# Editing a nanobody against a PAS domain-containing protein

The target is a PAS domain-containing protein from Rhodospirillales.

Target sequence: MPERPPAARADFPVESLTPWIGHIQIVERIGDGDSVRHRVRLVGTRIVYYEGRDNTGKFLDDVIPMDQRDELLEPYRRCADSRAPVYTSFYNCSEAAISSQLERLILPLAADGKTIDQFLVAIYRAAT

Starting nanobody, numbered sequentially along the chain: EVQLVESGGGLVQAGGSLRLSCVASGIDADDIVLAWYRQPPGNERDWVATIYQVNTHYADSVKGRFTVSRDNAKNTLYLQMNSLEPEDTATYYCWDLIRGIWGQGTLVTVSS

Predicted complex (target, then binder):
């Protein structure tokens, strides 16, 4: 049987994620150094469905359980440091969320061309 | 009510240019992750370009010929299409990728 396209490709191109409807969110990077926090600015309806709640306006470190923070937040730091896309996968098993393997692509954004101040984040259910 | 309305389509000769508009209401243009898609007659919808604030991305088939831009004062996003080819013939749609909203489309026909 033909294999589904792997969502874990290391260079998952943005233009191949069609349709992206509802699978996109915008996350703000606020602060510097050890004080960096990540705030959800815009969240797509499919992400709300996967997470079981609308996290718009909330800080990720306030809503991610402590035992998952390193796995789920450190990729944002790598994305900002490398100024390059970061691809991760993770299993979402929170009580409020739909249990599933998820793929996440994080793209860095810099309004002034220098400081990474936001991320464009695509989240998809992994092929099983 | 949130709406996106495309306009600017029409008939153009190969090698010509055309600018499409996507007028947003109920949403600030700066808050839209907007994608232009096109659907050639009898075919599936193809991604063309995406814009969010200053960030733009293009499909390989249109790089160097098409440019996306935003005018916040008019709450409008644009697709400037240059060096048009018959293969660019399609109905063009603007989509808000976050909210799942799209316009009704504007037809572009490129004749040889």
């Amino acid at each position: 049987m033909p294999e589904r396209p792997p969502a874990a490709r290391a260079d998952f191109p943005v233009e191949s994620l069609t349709p992206w409807i509802g699978h996109i969110q915008i996350v703000e990077r606020i602060g510097d150094g050890d004080s960096v926090r990540h705030r959800v600015r815009l969240v797509g309806t499919r992400i709300v469905y996967y997470e079981g709640r609308d996290n718009t306006g909330k800080f990720l470190d306030d809503v991610i359980p402590m035992d998952q923070r390193d796995e789920l937040l450190e990729p944002y730091r790598r994305c900002a440091d490398s100024r390059a896309p970061v691809y991760t996968s993770f299993y979402n098993c929170s009580e409020a969320a739909i249990s599933s393997q998820l793929e996440r692509l994080i793209l860095p954004l810099a309004a002034d061309g220098k400081t990474i101040d936001q991320f464009l984040v695509a989240i998809y259910r992994a092929a099983t | 009510e949130v709406q996106l309305v495309e306009s600017g389509g029409g008939l153009v000769q190969a090698g010509g240019s055309l600018r499409l508009s996507c007028v947003a209401s109920g949403i600030d243009a700066d808050d839209i992750v907007l994608a232009w898609y096109r659907q050639p007659p009898g075919n599936e919808r193809d991604w063309v370009a995406t814009i969010y604030q200053v960030n733009t991305h293009y499909a390989d088939s249109v790089k160097g010929r098409f440019t996306v831009s935003r005018d916040n004062a008019k709450n409008t996003l644009y697709l400037q299409m240059n060096s048009l080819e018959p293969e660019d013939t399609a109905t063009y749609y603007c989509w808000d990728l976050i909210r799942g909203i799209w316009g009704q489309g504007t037809l572009v026909t490129v004749s040889s």

All structures and outcomes here come from computation, not measurement, and real binding may differ.

Step 1. The binder's Asn55 (CDR2) changes to Met and Asp96 (CDR3) to Trp. Asn55 rests against the target's Leu109, while Asp96 only grazes target Ile21. The variant scores below the starting design, which remains the running best. The model cannot place it with confidence, so neither edit can be singled out.

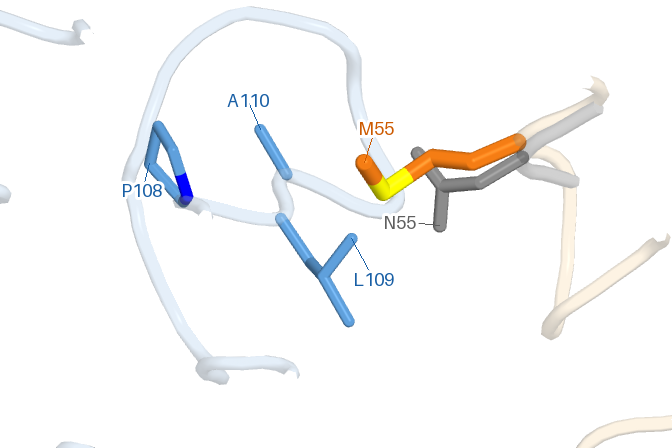
Asn55 to Met, overlaid on the earlier pose near target Leu109 and Ala110, with the old side chain gray, the new one orange and target residues blue. Only one of the repeated predictions is pictured each time, with dashes for its possible hydrogen bonds; only those that persist from model to model count as bonds in the text.

Step 2. Asn55, against target Leu109, changes to His, and Gly100 in CDR3, just brushing target Ile21, changes to Glu. Predicted affinity is much higher, and this becomes the running best. His55 covers target Leu109 and Ala110. Glu100 lies against target Ile21, Gly22 and Arg46, forming a salt bridge with Arg46 and a hydrogen bond with Thr45. Binder Ile98 also gains a backbone hydrogen bond to Thr45. Pairing an acid with the arginine probably helps, though the edits share the credit.

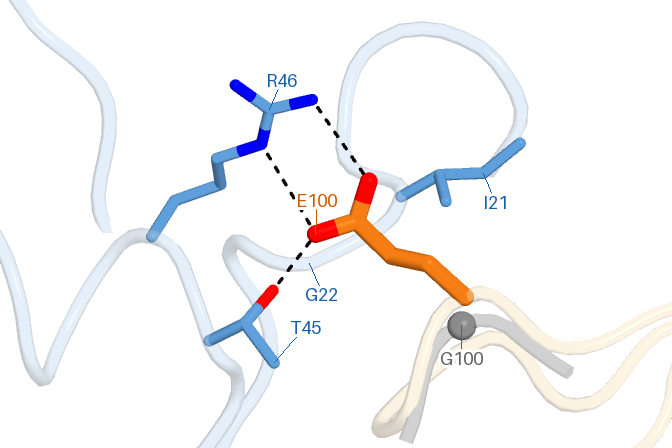
Gly100 to Glu, with target Ile21, Gly22, Thr45 and Arg46.

Step 3. The edits are Tyr52 to Arg in CDR2 and Leu97 to Gly in CDR3. Tyr52 contacts target Ile26, Leu109 and Gln118 and hydrogen-bonds to Arg41 and Gln118. Leu97 lies on target Leu17, Ile21 and Ile24, its backbone bonded to that of Gly22. The modelled interface deteriorates sharply, leaving no reliable pose. Likely causes are lost hydrophobic packing and a positive charge beside target Arg41.

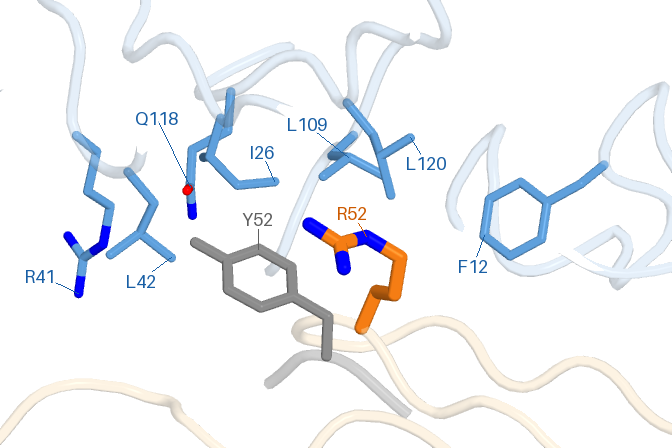
Tyr52 to Arg, overlaid on the earlier pose near target Ile26, Arg41 and Gln118.

Step 4. Gln53 in CDR2, which hydrogen-bonds to target Gln118, changes to Tyr. This is predicted to be very damaging, and the binder's placement becomes uncertain. A bulky ring may be unable to reproduce the flexible amide's bond.

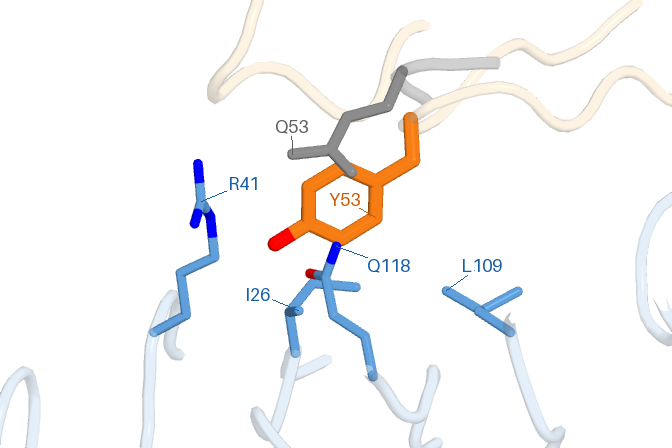
Gln53 to Tyr, overlaid on the earlier pose near target Arg41 and Gln118.

Step 5. His55, lying on target Leu109 and Ala110, changes to Ile, and Thr56, with no consistent target contact, changes to Val. The variant scores far below the running best. With no dependable pose to inspect, the cause stays open.

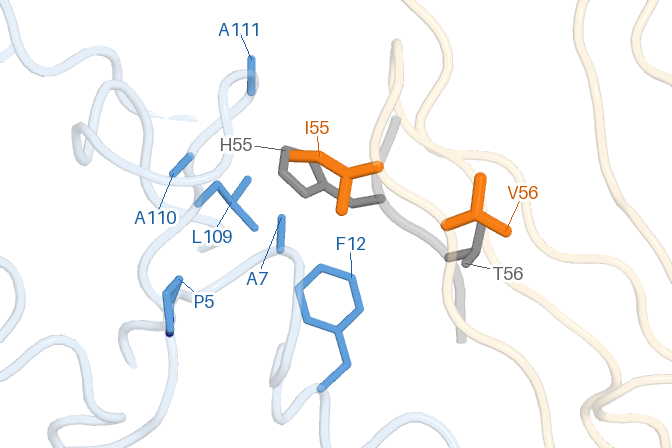
His55 to Ile and Thr56 to Val, with target Leu109, Ala110 and Ala111.

Step 6. Asp30 in CDR1, at the edge of contact with target Arg41, changes to His. Predicted affinity is lower. His30 is just as marginal a contact, and binder Leu97 slips off target Leu17. Removing a negative charge near the arginine may weaken a longer-range attraction.

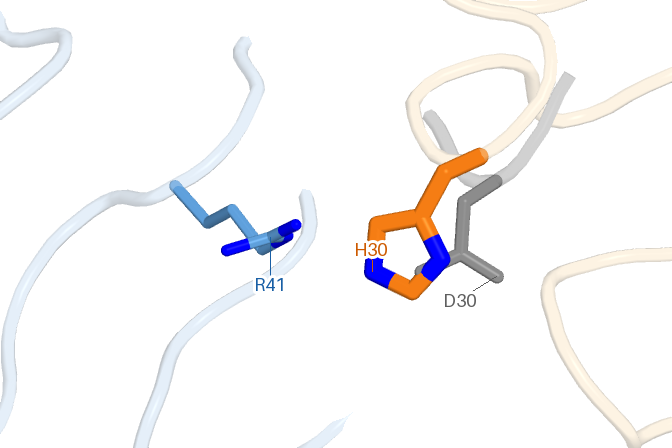
Asp30 to His, with target Arg41.

Step 7. Here the edits are Asp30 to Thr and, in CDR3, Arg99 to Tyr. Asp30 skims target Arg41, and Arg99 skims target Leu42 and Thr45. The variant is predicted to bind much worse and has no trustworthy pose. Losing the acid may again matter, but such light contacts do not explain the size of the drop.

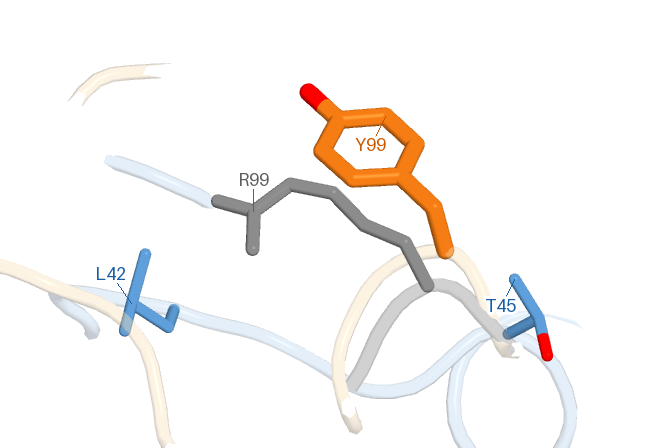
Arg99 to Tyr, overlaid on the earlier pose near target Leu42 and Thr45.

Step 8. His55, on target Leu109 and Ala110, returns to Asn. Glu100, bonded to target Thr45 and Arg46, changes to Asp. The modelled interface deteriorates greatly. Asn55 hardly reaches Leu109, and Asp100 keeps only target Ile21, although binder Tyr37 gains a hydrogen bond to the backbone of target Thr18. Asp has the same charge as Glu but is one carbon shorter, so reach probably matters, alongside the lost histidine packing.

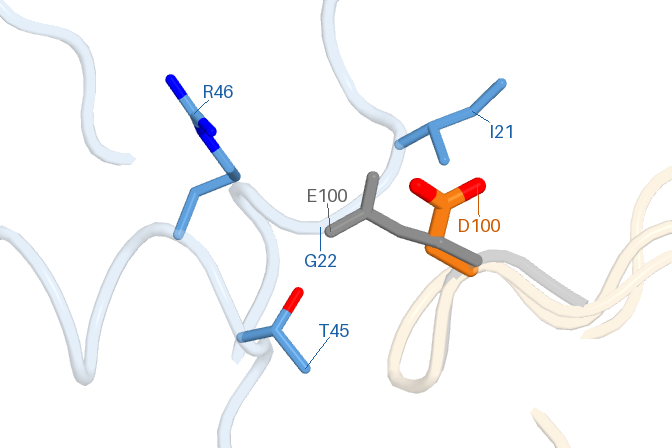
Glu100 to Asp, with target Ile21, Gly22, Thr45 and Arg46.

Step 9. Thr50 and Tyr52 in CDR2 both change to Ser. Thr50 grazes target Leu17, while Tyr52 spans target Ile26, Arg41, Leu109 and Gln118. Predicted affinity is far lower, and the model settles on no clear pose. Serine is presumably too small to replace the tyrosine ring, though the other edit may contribute.

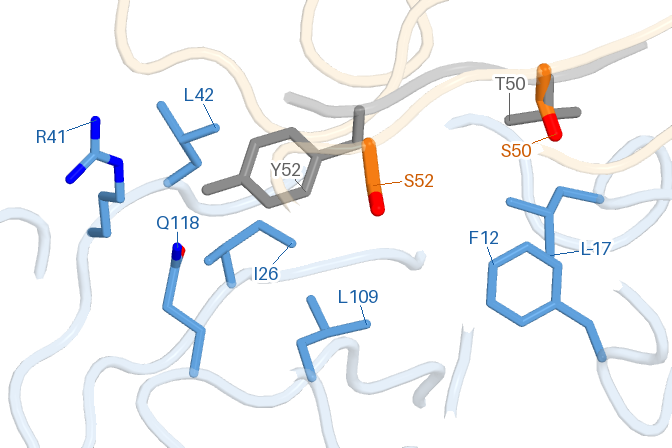
Thr50 to Ser and Tyr52 to Ser, overlaid on the earlier pose near target Leu17, Ile26 and Gln118.

Step 10. His55, against target Leu109 and Ala110, changes to Arg. The result scores below the running best. Arg55 keeps Leu109 but loses Ala110. Binder Tyr52 loses its bond to target Arg41 and Leu97 leaves target Ile24, while Ile98 picks up target Val43. A long, charged chain seems to fit this nonpolar spot less well than a compact ring.

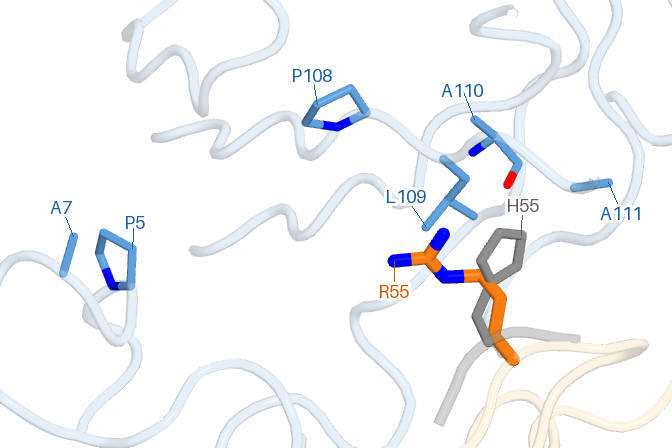
His55 to Arg, with target Leu109, Ala110 and Ala111.

Step 11. The edits are Gln53 to Arg and His55 to Asn, at residues touching target Gln118 and target Leu109 and Ala110, respectively. Together they are predicted to be highly damaging, and the pose is unresolved. Either a disrupted hydrogen bond or reduced packing could be responsible.

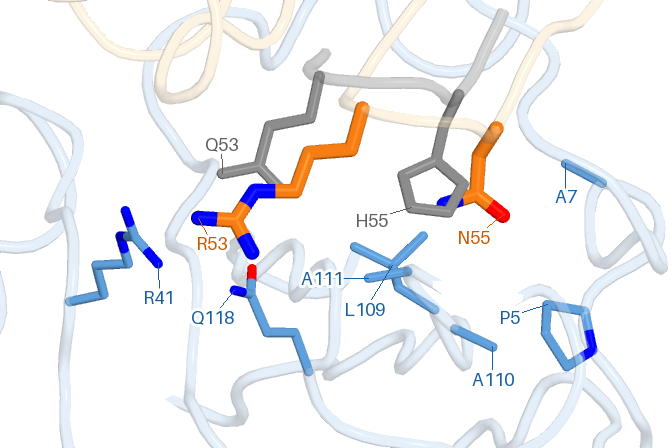
Gln53 to Arg and His55 to Asn, with target Arg41, Leu109, Ala110 and Gln118.

Step 12. Asp31 in CDR1 and His55 both change to Phe. Asp31 forms a salt bridge with target Arg41, and His55 covers target Leu109 and Ala110. The variant is predicted to bind far worse and cannot be placed reliably. Phe cannot form that salt bridge, a plausible cause that leaves the effect of Phe55 unknown.

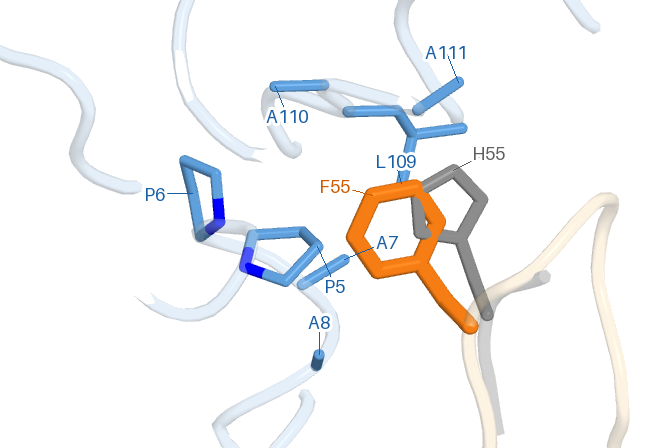
His55 to Phe, overlaid on the earlier pose near target Leu109, Ala110 and Ala111.

Step 13. His57 in CDR2, in faint contact with target Val14 and Glu15, changes to Trp. The modelled interface improves, making this the running best. Trp57 packs against target Val14 and Leu109, although binder Leu97 leaves target Leu17. The larger ring probably buries hydrophobic surface that histidine could scarcely reach.

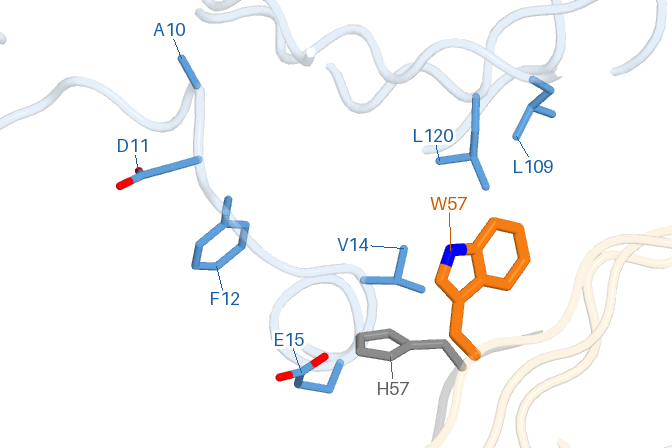
His57 to Trp, with target Val14, Glu15, Leu109 and Leu120.

Step 14. Asp31, paired with target Arg41, changes to Glu, and Val54 in CDR2, resting on target Ala111, changes to Trp. Predicted affinity is much lower. Trp54 keeps Ala111 and hydrogen-bonds to its backbone, but Glu31 only brushes target Arg41 and Leu42. Binder Asp60 also comes near the like-charged target Glu15. The lost salt bridge and this repulsion may outweigh the new bond.

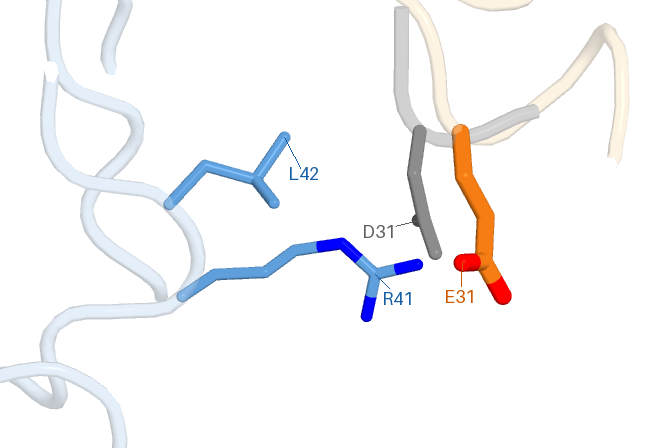
Asp31 to Glu, with target Arg41 and Leu42.

Step 15. Asp96, which scarcely meets target Ile21, changes to Gly. The variant scores far below the running best, with no convincing pose. Target contacts do not explain this, but glycine may loosen CDR3.

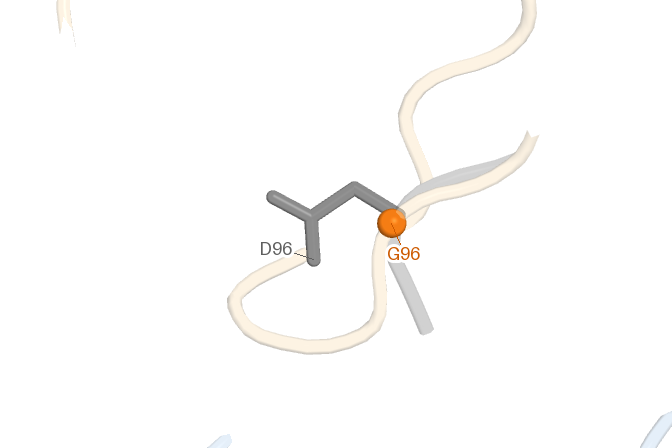
Asp96 to Gly, overlaid on the earlier pose, with no target residue close enough to draw.

Step 16. Thr50 and Tyr58 in CDR2 both change to Trp. Thr50 now grazes target Val14, and Tyr58 has no lasting target contact. The pair is predicted to be advantageous and is carried into the running best. Trp50 packs against target Val14, Ile24 and Leu120, and binder Tyr37, Arg45 and Trp95 gain contact with target Leu17. Trp58 makes no steady contact. Filling a hydrophobic gap at position 50 is a likely reason, but neither edit is tested alone.

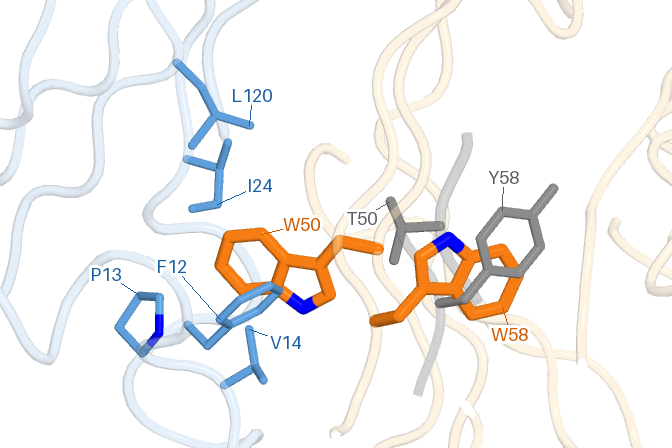
Thr50 to Trp and Tyr58 to Trp, with target Val14, Ile24 and Leu120.

Step 17. The edits are Tyr52 to Phe and Trp57 to Tyr. Tyr52 hydrogen-bonds to target Arg41 and Gln118, and Trp57 now lies on target Leu109 and Leu120. The modelled interface deteriorates markedly. Phe52 keeps the packing and adds target Leu42 but makes neither hydrogen bond, while Tyr57 reaches only target Val14. Nearby contacts rearrange, with binder Trp50 leaving target Ile24. Both the missing hydroxyl and the smaller ring may contribute.

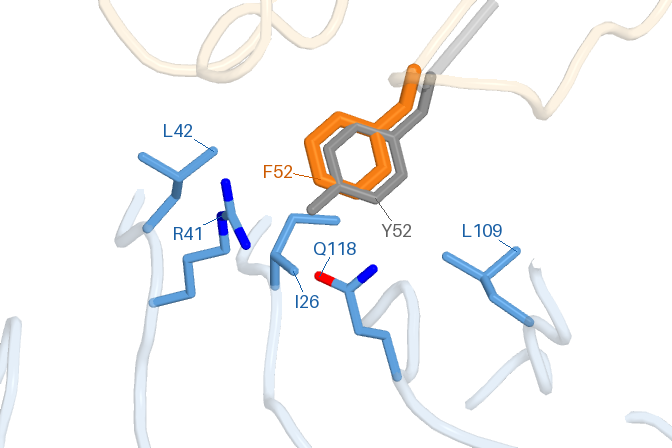
Tyr52 to Phe, with target Ile26, Arg41, Leu42, Leu109 and Gln118.

Step 18. Tyr52, spanning target Ile26, Arg41, Leu109 and Gln118, changes to Glu. Trp95 in CDR3, on target Leu17 and Ile21, changes to Phe. The variant is predicted to bind much worse. Glu52 forms a salt bridge with Arg41 and retains Ile26 and a bond to Gln118, but loses Leu109. Phe95 keeps only Ile21. The new charge pair apparently cannot make up for the lost packing.

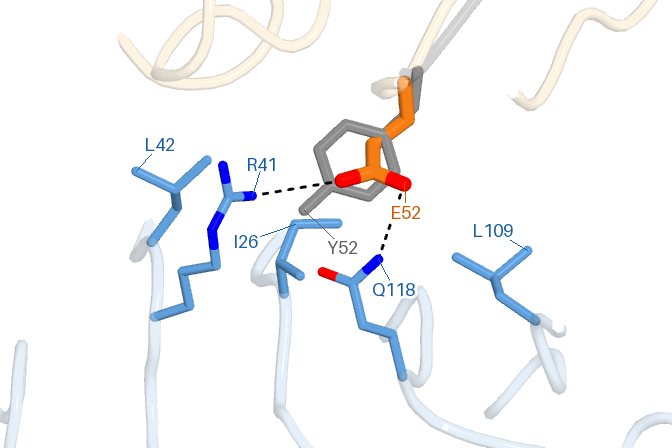
Tyr52 to Glu, with target Ile26, Arg41, Leu109 and Gln118.

Step 19. Ile98 in CDR3 changes to Arg. Ile98 sits against target Ile24 and Leu42, with a backbone hydrogen bond to Thr45. Predicted affinity is far lower. The binder takes a different pose, where Arg98 hydrogen-bonds to target Tyr87 and forms a salt bridge with Glu103. The original hydrophobic site probably cannot accommodate the charge.

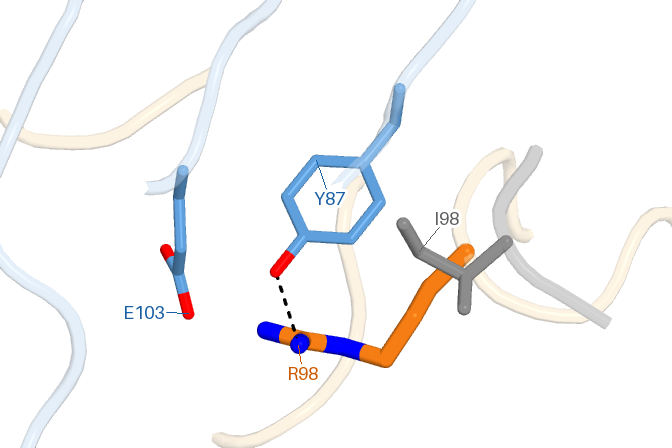
Ile98 to Arg, with the old binder overlaid on the new pose, near target Tyr87 and Glu103.

The best design overall comes from step 16 and carries Thr50 to Trp, Asn55 to His, His57 to Trp, Tyr58 to Trp and Gly100 to Glu. It scores far above the starting design, with a confidently modelled interface.

Final sequence: EVQLVESGGGLVQAGGSLRLSCVASGIDADDIVLAWYRQPPGNERDWVAWIYQVHTWWADSVKGRFTVSRDNAKNTLYLQMNSLEPEDTATYYCWDLIREIWGQGTLVTVSS

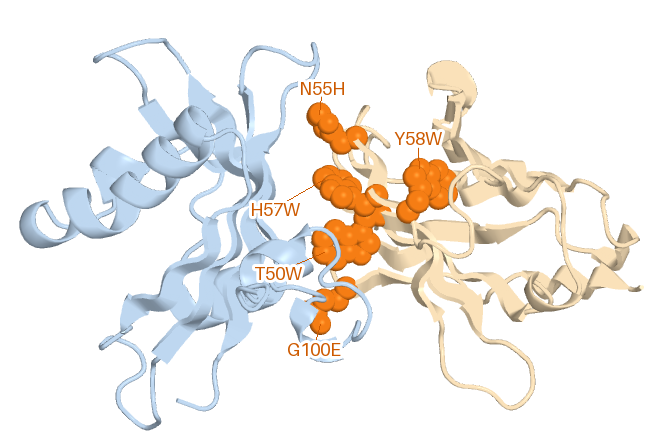
The whole final complex, with the target pale blue, the binder pale orange and side chains that differ from the start as orange spheres.

Against this target, the predictions favor broad hydrophobic cover bordered by well-placed polar groups. Binder Trp50 and Trp57 supply large rings for target Val14, Ile24, Leu109 and Leu120, while Trp95, Leu97 and Ile98 cover target Leu17, Ile21, Ile24 and Leu42. Around them, the model prefers a ring with a hydroxyl at binder position 52, Gln53 for target Gln118, and a compact His55 on target Leu109 and Ala110. It also favors acids of matching length, with Asp31 facing target Arg41 and Glu100 facing target Arg46, although several of these preferences rest on paired edits.

The predictions argue against arginine at binder positions 55 and 98, a bulky ring at 53, and shrinking the main hydrophobic side chains. They also favor keeping binder Asp30 and Asp96, whose replacement is predicted to be damaging even though they hardly meet the target.